# Designing an antibody Fv against dihydroneopterin aldolase

The target was dihydroneopterin aldolase from a Marinimicrobia bacterium: MHKYKIKDLKFHGYHGLYEEEKENGQNFFITISYEVKNSNDIKDEIHDVIDYSMIIKHTKFIFKSKRYVLMENLCKDIYDYLTSRFPVINLSIEIKKINPTLNDEVEYISTLYNG

The starting binder was an antibody Fv: VH: QVQLPESGPRLVKPSETLSLTCSVSGESISSDEAQWTWIRQHPGKGLEWIGNILDGLPTQYSPSLKTRLTISIDTSKNQFYLRLNSATAADTAVYYCARLSTMRRGKVPLGMALDVWGQGTTVTVSS VL: DIVMTQSPLSLPVTPGEPASISCRSSQSLVDSNGQLYLDWYLQKPGQSPQLLIYLASKRFSGVPDRFSGSGSGTYFTLKISRVEAEDVGVYYCMQNLKLPFTFGQGTKVEIK

In silico complex, binder last:
Amino acid sequence: MHKYKIKDLKFHGYHGLYEEEKENGQNFFITISYEVKNSNDIKDEIHDVIDYSMIIKHTKFIFKSKRYVLMENLCKDIYDYLTSRFPVINLSIEIKKINPTLNDEVEYISTLYNG
Amino acid sequence: QVQLPESGPRLVKPSETLSLTCSVSGESISSDEAQWTWIRQHPGKGLEWIGNILDGLPTQYSPSLKTRLTISIDTSKNQFYLRLNSATAADTAVYYCARLSTMRRGKVPLGMALDVWGQGTTVTVSS
Amino acid sequence: DIVMTQSPLSLPVTPGEPASISCRSSQSLVDSNGQLYLDWYLQKPGQSPQLLIYLASKRFSGVPDRFSGSGSGTYFTLKISRVEAEDVGVYYCMQNLKLPFTFGQGTKVEIK
Repeated sequence: MHKYKIKDLKFHGYHGLYEEEKENGQNFFITISYEVKNSNDIKDEIHDVIDYSMIIKHTKFIFKSKRYVLMENLCKDIYDYLTSRFPVINLSIEIKKINPTLNDEVEYISTLYNG
Repeated sequence: QVQLPESGPRLVKPSETLSLTCSVSGESISSDEAQWTWIRQHPGKGLEWIGNILDGLPTQYSPSLKTRLTISIDTSKNQFYLRLNSATAADTAVYYCARLSTMRRGKVPLGMALDVWGQGTTVTVSS
Repeated sequence: DIVMTQSPLSLPVTPGEPASISCRSSQSLVDSNGQLYLDWYLQKPGQSPQLLIYLASKRFSGVPDRFSGSGSGTYFTLKISRVEAEDVGVYYCMQNLKLPFTFGQGTKVEIK
């Protein structure tokens, strides 16, 4: 079974609990890991695999559609949207903030949802 | 300004396919700010959502219609389409295309709403 | 499916008087952020519907301030502080929290 990873998709947005996040925005980094149903029958043709650009486009759609206060809900909504649209299994969505408000002691904080 | 004229046959025979076109003017149909929507209004009744399409994404369909329903998009013509197979008298309605747009406060997206509607086209399914 | 129920279905009004329309949903319309996913549309005679209110209480651009929306979880109200002749038509509530998007039956507002 082939495993796929889209690492650190960079999107600017206004998600988060704190007022500074809502007013100023920040960069978010989204990592998507998945496997494809029935991928063992891959012939050398594009229709036998999921087009990565479509997964990225769907992820961007959810990310931009509204402001999320809790990253847990953004993760879950991306997960639910992708599983409803693509033949993916073992899907994992991670959203990372590198410079979270009020925290100078960590490199980043992330939220992961895998079902 | 964005306009969404609907076009297609006004009379469809039972069991035939209902086909409509929405022509988008004043905006690219590939805009990342909007989805393109079909809605219908039955005679003397309320509104029913049919489906949404966004370029390059799988179409969202009303569950009650999805087995007969195809919504498609042609970005080169700036048009999107409704195709409803096996038409019955129950499909007689005014059909609207509409834009489901991102509502914003400044740069912050709040949600989506149907902010632009076509003028509507009446389709009658009758022998 | 979320069922939307409007009351009244017919509302005769006198110009200059207030009017109120209610909408009830079979499920909560609150999203994860506490926002209420309820819109109001007006269909004037012979016209297509037009957006009045989104997110239960936010007026769409160009909508007069005599229109106001409020509500909670499953119960929503559209108010017109002073009805004008141009406000006649059919008012629809709609939820867009969950697919399929669903409309109320409509409230026909007409001059007495």

Residues were numbered sequentially along each chain, without an antibody numbering scheme. Binder residues carry the prefix VH or VL, and all others belong to the target.

The site combined helices and loops. One helical stretch presented Met54, Lys57, His58, Lys60, Phe61, Lys64 and Ser65, then gave way to a loop of Lys66, Arg67, Tyr68, Val69 and Leu70. Beyond it lay Asn73, Tyr81 and Arg85, again on helical surface.

No experiments stood behind these structures or binding outcomes; all were predictions. Each variant was compared with the parent sequence, meaning the best design up to that point.

## The CDR loops

The first variant changed VH proline 109 to asparagine in CDR-H3, along with VL serine 32 to glutamine and VL asparagine 33 to glycine in CDR-L1. Their original contacts were unknown, because the starting Fv could not be placed reliably on the target. Introducing these substitutions lowered predicted affinity. The variant's placement was also uncertain, so no contact explained the loss.

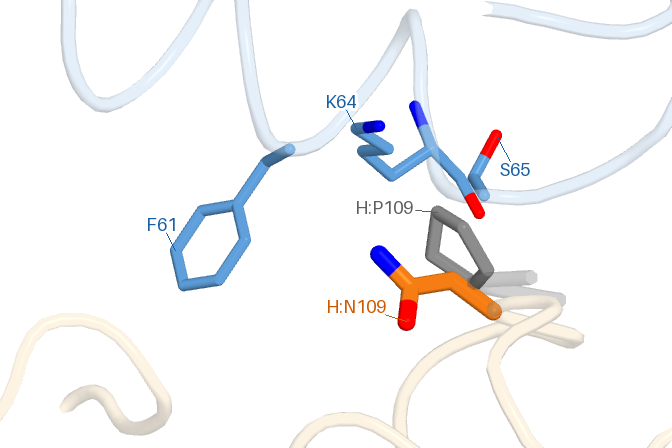
VH proline 109 to asparagine near Phe61, Lys64 and Ser65, with the old binder laid onto the new pose, the old side chain gray, the new one orange and target residues blue. Only one of the repeated predictions is pictured each time, with dashes for its possible hydrogen bonds; a bond that most other predictions lack is treated as absent in the text.

The next variant changed only VL asparagine 33 to aspartate, again with no known contacts to begin from. When this substitution was made, predicted binding stayed about level. It added a negative charge at nearly constant size, but the pose remained unresolved and the parent sequence was kept.

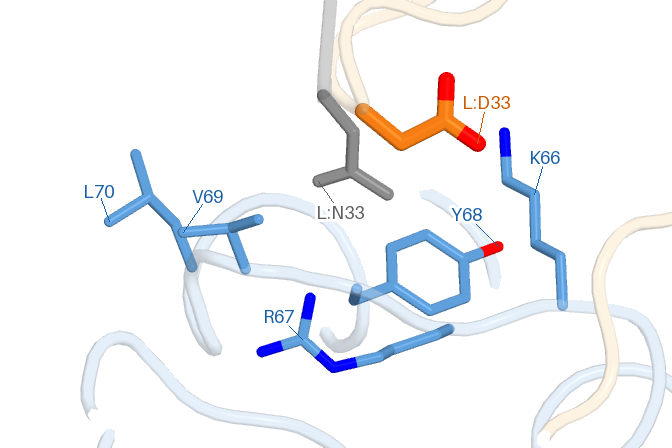
VL asparagine 33 to aspartate beside the target loop from Lys66 to Leu70.

Another variant combined VH aspartate 32 to arginine in CDR-H1, VH glycine 56 to aspartate in CDR-H2 and VL aspartate 31 to proline in CDR-L1, none with established partners. For this combination, predicted binding was lower. Both charge and backbone freedom had changed, and without a dependable structure their effects could not be separated.

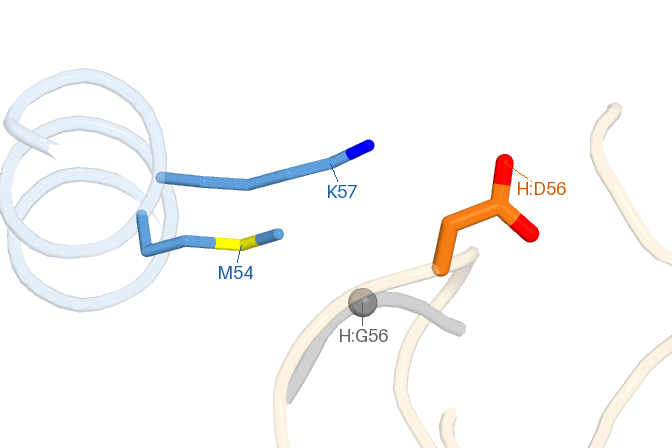
VH glycine 56 to aspartate near Met54 and Lys57.

In CDR-H2, VH leucine 57 to tyrosine replaced an aliphatic side chain, whose contacts were unknown, with a larger aromatic one. Computed affinity following the substitution turned out lower. No trustworthy pose emerged to show why, and the leucine stayed.

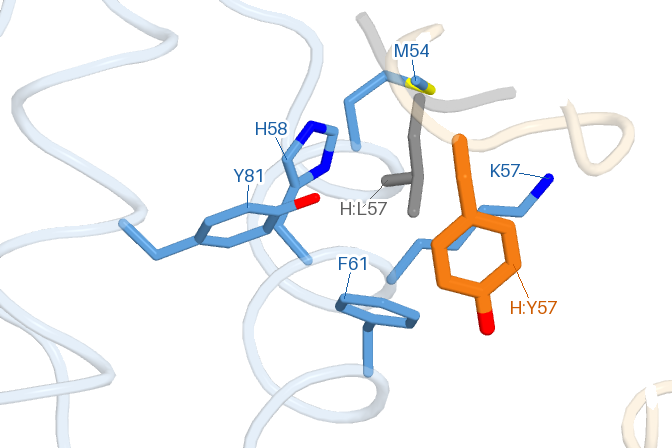
VH leucine 57 to tyrosine with Met54, Lys57, His58, Phe61 and Tyr81.

In CDR-L1, VL glutamine 35 to aspartate put a shorter, acidic side chain at another position without assigned contacts. Modeling suggested that the binder gained affinity, and this variant became the parent sequence. The Fv could now be placed, although VL Asp35 itself held no consistent contact. General attraction to the lysine-rich site was a possible reason.

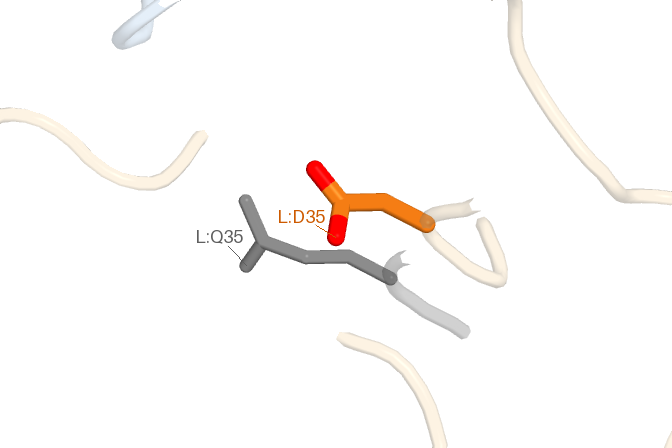
VL glutamine 35 to aspartate, with no target residue close enough to be drawn.

## Phe61 and the neighboring loop

VH leucine 54 to glutamate altered a CDR-H2 residue that rested against Phe61. Introducing it sharply lowered predicted affinity, and the variant had no reliable placement. A carboxylate is costly to strip of water, so it was probably a poor replacement for leucine against an aromatic ring, even on a basic target.

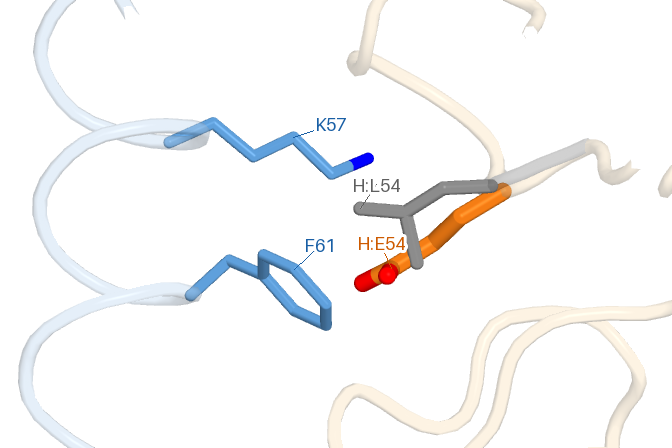
VH leucine 54 to glutamate near Lys57 and Phe61, with the variant laid onto the earlier design's pose.

VL asparagine 33 to isoleucine changed a residue that hydrogen-bonded to the backbone of Arg67 and Val69 and lay against Tyr68. With this substitution, predicted binding went down steeply, and the pose became uncertain. Isoleucine's side chain cannot form hydrogen bonds, which suggested that this stretch of target backbone needed a polar partner.

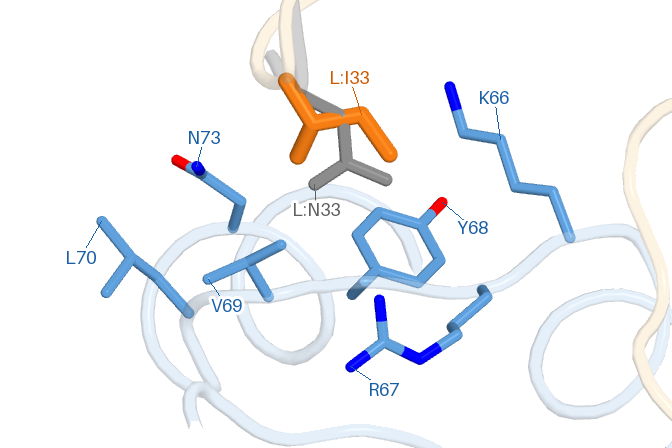
VL asparagine 33 to isoleucine beside Arg67, Tyr68, Val69 and Asn73.

VH leucine 110 to tryptophan enlarged a CDR-H3 residue that only grazed Ser65 and Lys66. For this variant, predicted binding was steady. The tryptophan brushed the same residues and Lys22, while VH Gly111 gained a backbone-to-backbone hydrogen bond with Ser65. The added bulk apparently found little to nestle against, and it was not kept.

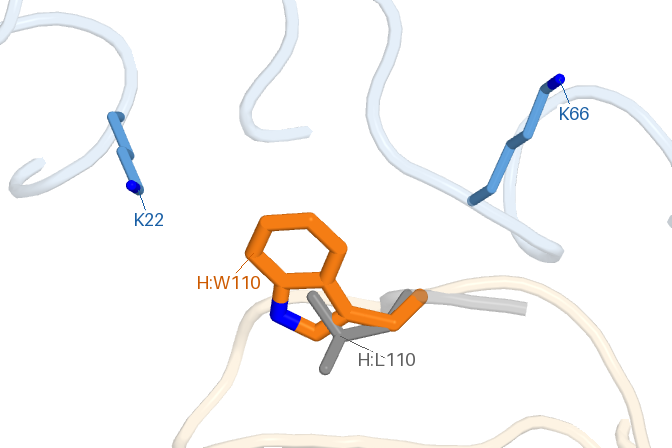
VH leucine 110 to tryptophan near Lys22 and Lys66.

VL tyrosine 37 to phenylalanine removed the hydroxyl from a CDR-L1 residue that hydrogen-bonded to Lys66. Computed affinity turned out essentially unchanged. The phenylalanine made only glancing contact with Lys66, so the bond seemed to be worth little, as is common when water can take its place. The parent sequence retained tyrosine.

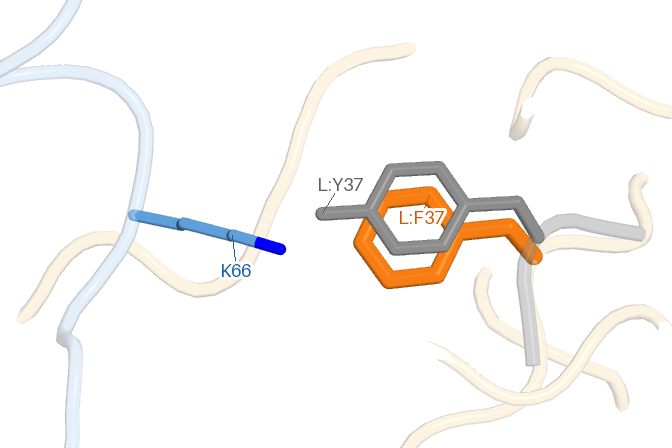
VL tyrosine 37 to phenylalanine beside Lys66.

## The helical face and its borders

One CDR-H2 variant combined VH leucine 57 to tyrosine, VH proline 58 to glycine and VH glutamine 60 to aspartate. The leucine had lain against Lys57 and His58, while the other two just reached Arg85. Modeling suggested a gain in affinity, and all three substitutions entered the parent sequence.

VH Tyr57 now rested on Phe86 and Pro87, VH Gly58 skimmed His58 and Arg85, and VH Asp60 formed a salt bridge with Arg85. Elsewhere, VH Gln35 gained a hydrogen bond to Tyr81, VH Leu54 met Lys57, and VH Asp55 met Met54. The same tyrosine alone had lowered predicted binding in the starting design, so context probably mattered. Glycine may have let the loop settle differently while aspartate secured its edge, but no single substitution could be credited.

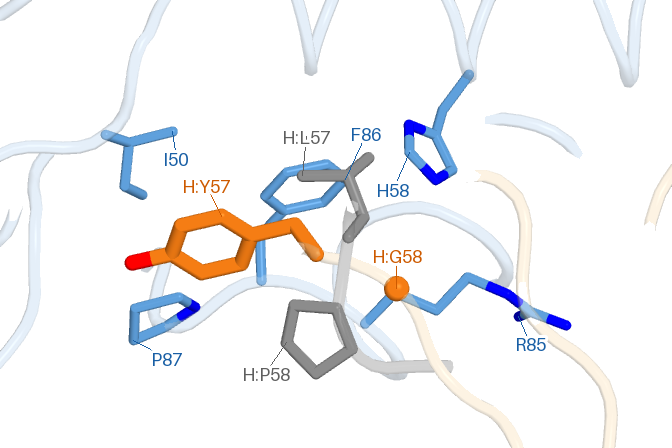
VH leucine 57 to tyrosine and VH proline 58 to glycine near His58, Arg85, Phe86 and Pro87, with the old binder laid onto the new pose.

The next variant joined VH leucine 54 to alanine with VL serine 32 to leucine and VL asparagine 33 to methionine. VH Leu54 had contacted Lys57, His58 and Phe61, and VL Ser32 had touched Asn73. VL Asn33 had bonded to the Arg67 backbone and leaned on Tyr68. Introducing the three greatly lowered predicted affinity and left no dependable pose. Lost hydrophobic bulk and lost hydrogen bonding were both plausible causes, in line with the earlier single substitutions.

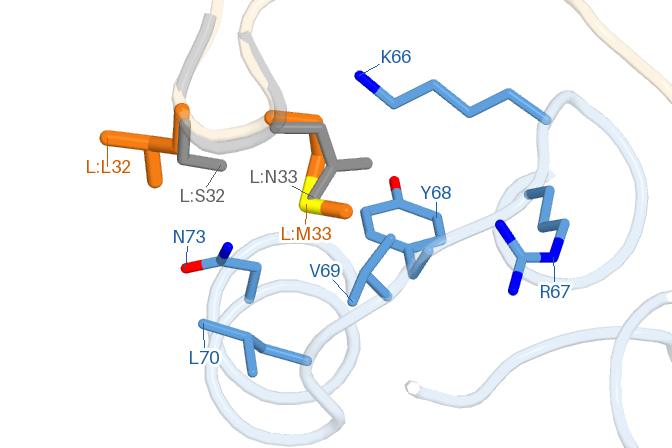
VL asparagine 33 to methionine and VL serine 32 to leucine near Arg67, Tyr68, Val69 and Asn73.

In CDR-H1, VH glutamine 35 to leucine replaced a residue that lay against Phe61 and hydrogen-bonded to Tyr81. When this substitution was made, predicted binding went up, and it was carried forward. Leucine kept the Phe61 contact and gave up the hydrogen bond. A nonpolar neighbor probably suited the ring better than a partly buried amide.

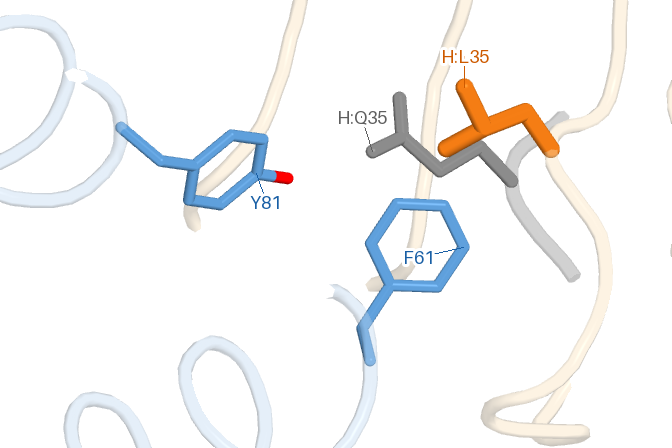
VH glutamine 35 to leucine with Phe61 and Tyr81.

## Around Lys66 and the VL loops

Another variant combined VH threonine 102 to valine in CDR-H3 with VL serine 32 to aspartate, VL asparagine 33 to aspartate and VL leucine 36 to isoleucine. VH Thr102 had grazed Lys64 and Ser65, and VL Ser32 had touched and hydrogen-bonded to Asn73. VL Asn33 had bonded to the backbone of Arg67 and Val69, while VL Leu36 had no regular partner. For this set, predicted binding was higher, and the variant became the parent sequence.

VH Val102 settled against Ser65, VL Asp32 made a backbone hydrogen bond to Asn73, and VL Ile36 still had no lasting contact. VL Asp33 formed a salt bridge with Lys66, fitted against Tyr68, Val69 and Asn73, and hydrogen-bonded to Asn73 and the backbone of Val69 and Leu70. VH Asp32 and VH Glu33 gained salt bridges with Lys64, while VH Asp32 left Lys57 and VL Tyr37 lost its bond to Lys66. Better charge pairing was a likely contributor. However, VL Asp33 alone had made little difference in the starting design, so the gain belonged to the group.

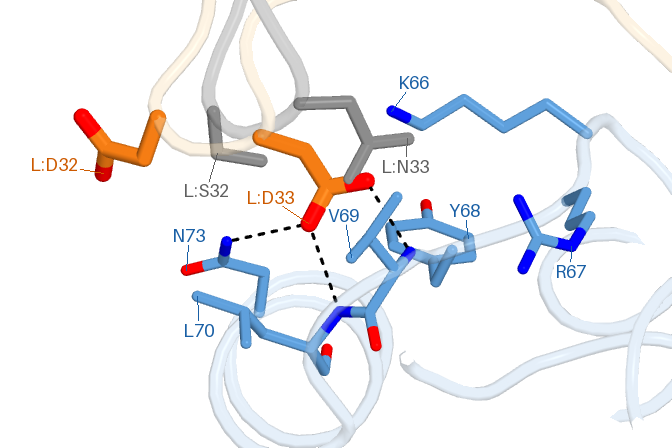
VL asparagine 33 to aspartate and VL serine 32 to aspartate beside Asn73 and the loop from Lys66 to Leu70.

VL aspartate 35 to tyrosine changed a residue that by now formed a salt bridge with Lys66. Computed affinity following the substitution turned out lower. The tyrosine lay along Lys66 and Arg67 and bonded to the Arg67 backbone, while VH Gly111 and VL Tyr37 gained hydrogen bonds to Ser65 and Lys66, respectively. But VL Asp33 lost its packing against Tyr68 and Val69 and its bond to Leu70. The new contacts apparently did not repay the missing charge and the disturbed neighbor.

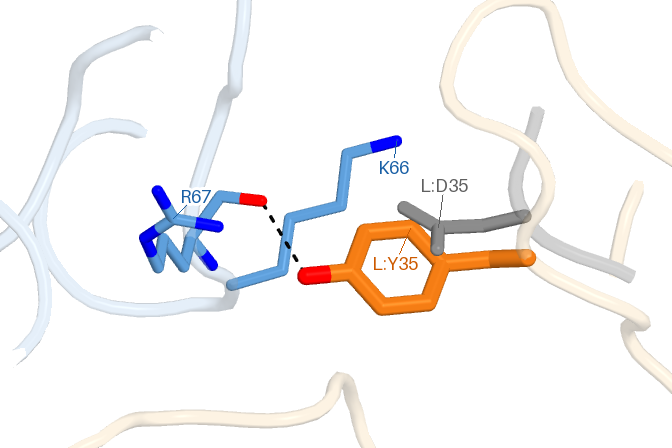
VL aspartate 35 to tyrosine with Lys66 and Arg67.

VH leucine 54 to aspartate was then combined with VH proline 109 to tryptophan and VL aspartate 33 to serine. VH Leu54 had contacted Lys57, His58 and Phe61. VH Pro109 had rested on Lys66 and shared a backbone hydrogen bond with Arg67, and VL Asp33 had engaged the Lys66 loop and Asn73. Modeling suggested a large loss of affinity, and the Fv could no longer be placed with confidence. Any of the three substitutions could have contributed, since each replaced a well-connected residue.

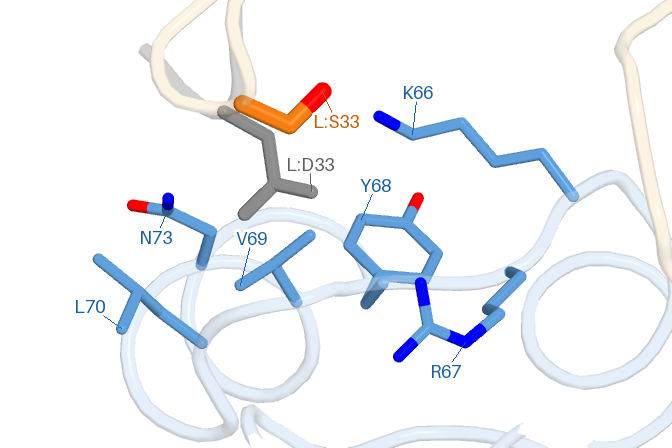
VL aspartate 33 to serine near Asn73 and the loop from Lys66 to Leu70, with the variant laid onto the earlier design's pose.

In CDR-L3, VL phenylalanine 101 to tyrosine added a hydroxyl to a residue with no persistent target contact. Introducing it kept predicted affinity about the same. The tyrosine found no regular partner either, which probably explained the result, and it was not adopted.

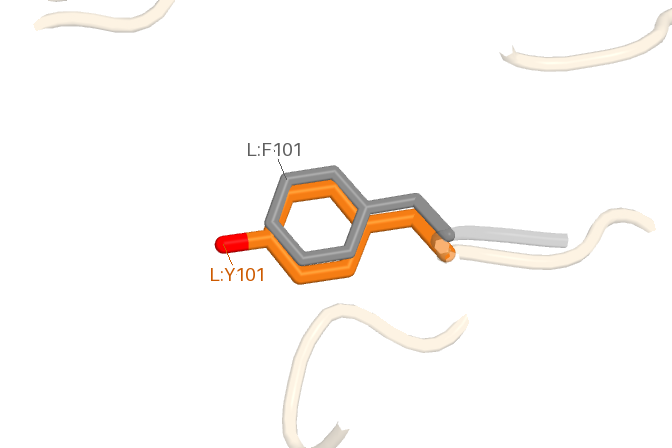
VL phenylalanine 101 to tyrosine, with no target residue near enough to be drawn.

## The whole interface

The best design overall was this sequence: VH: QVQLPESGPRLVKPSETLSLTCSVSGESISSDEALWTWIRQHPGKGLEWIGNILDGYGTDYSPSLKTRLTISIDTSKNQFYLRLNSATAADTAVYYCARLSVMRRGKVPLGMALDVWGQGTTVTVSS VL: DIVMTQSPLSLPVTPGEPASISCRSSQSLVDDDGDIYLDWYLQKPGQSPQLLIYLASKRFSGVPDRFSGSGSGTYFTLKISRVEAEDVGVYYCMQNLKLPFTFGQGTKVEIK

It carried Leu35, Tyr57, Gly58, Asp60 and Val102 in VH, and Asp32, Asp33, Asp35 and Ile36 in VL. Its predicted binding was far better than that of the starting design, although the interface was modeled with only moderate confidence.

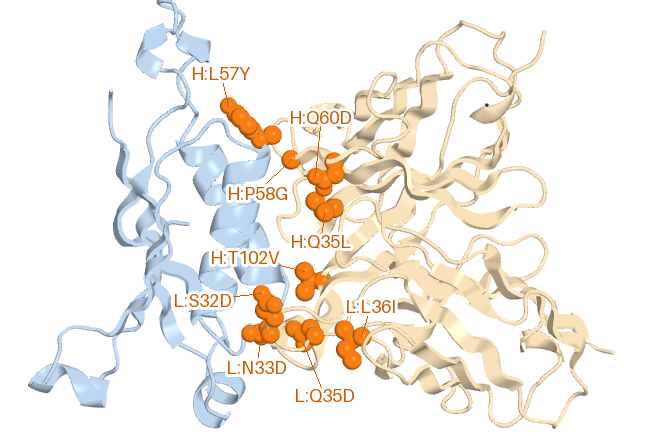
The whole final complex, with the target pale blue, the binder pale orange and side chains that differ from the start as orange spheres.

The predictions favored a nonpolar center around Phe61, supplied by VH Leu35, VH Leu54 and VH Met112, with single substitutions supporting both leucines. Around it, VH Tyr57 lay against Met54 and Phe86, VH Val102 met Ser65, and VH Lys107, VH Val108 and VH Pro109 together covered Tyr14, Lys66 and Arg67.

They also favored acidic side chains facing the target's basic residues. VL Asp31, VL Asp33 and VL Asp35 surrounded Lys66. VH Asp32 paired with Lys60 and Lys64, VH Glu33 with Lys64, VH Asp55 with Lys57, and VH Asp60 with Arg85. At VL position 33, the preference was for asparagine or aspartate, both able to hydrogen-bond to the target loop's backbone.

The predictions argued against an acidic residue at VH position 54, a hydrophobic one at VL position 33, and trading the charge at VL position 35 for an aromatic ring. Shrinking VH Leu54 was also suspect, though it was tried only in combinations. Extra bulk at VH position 110, or a hydroxyl more or less at VL positions 101 and 37, offered no predicted advantage.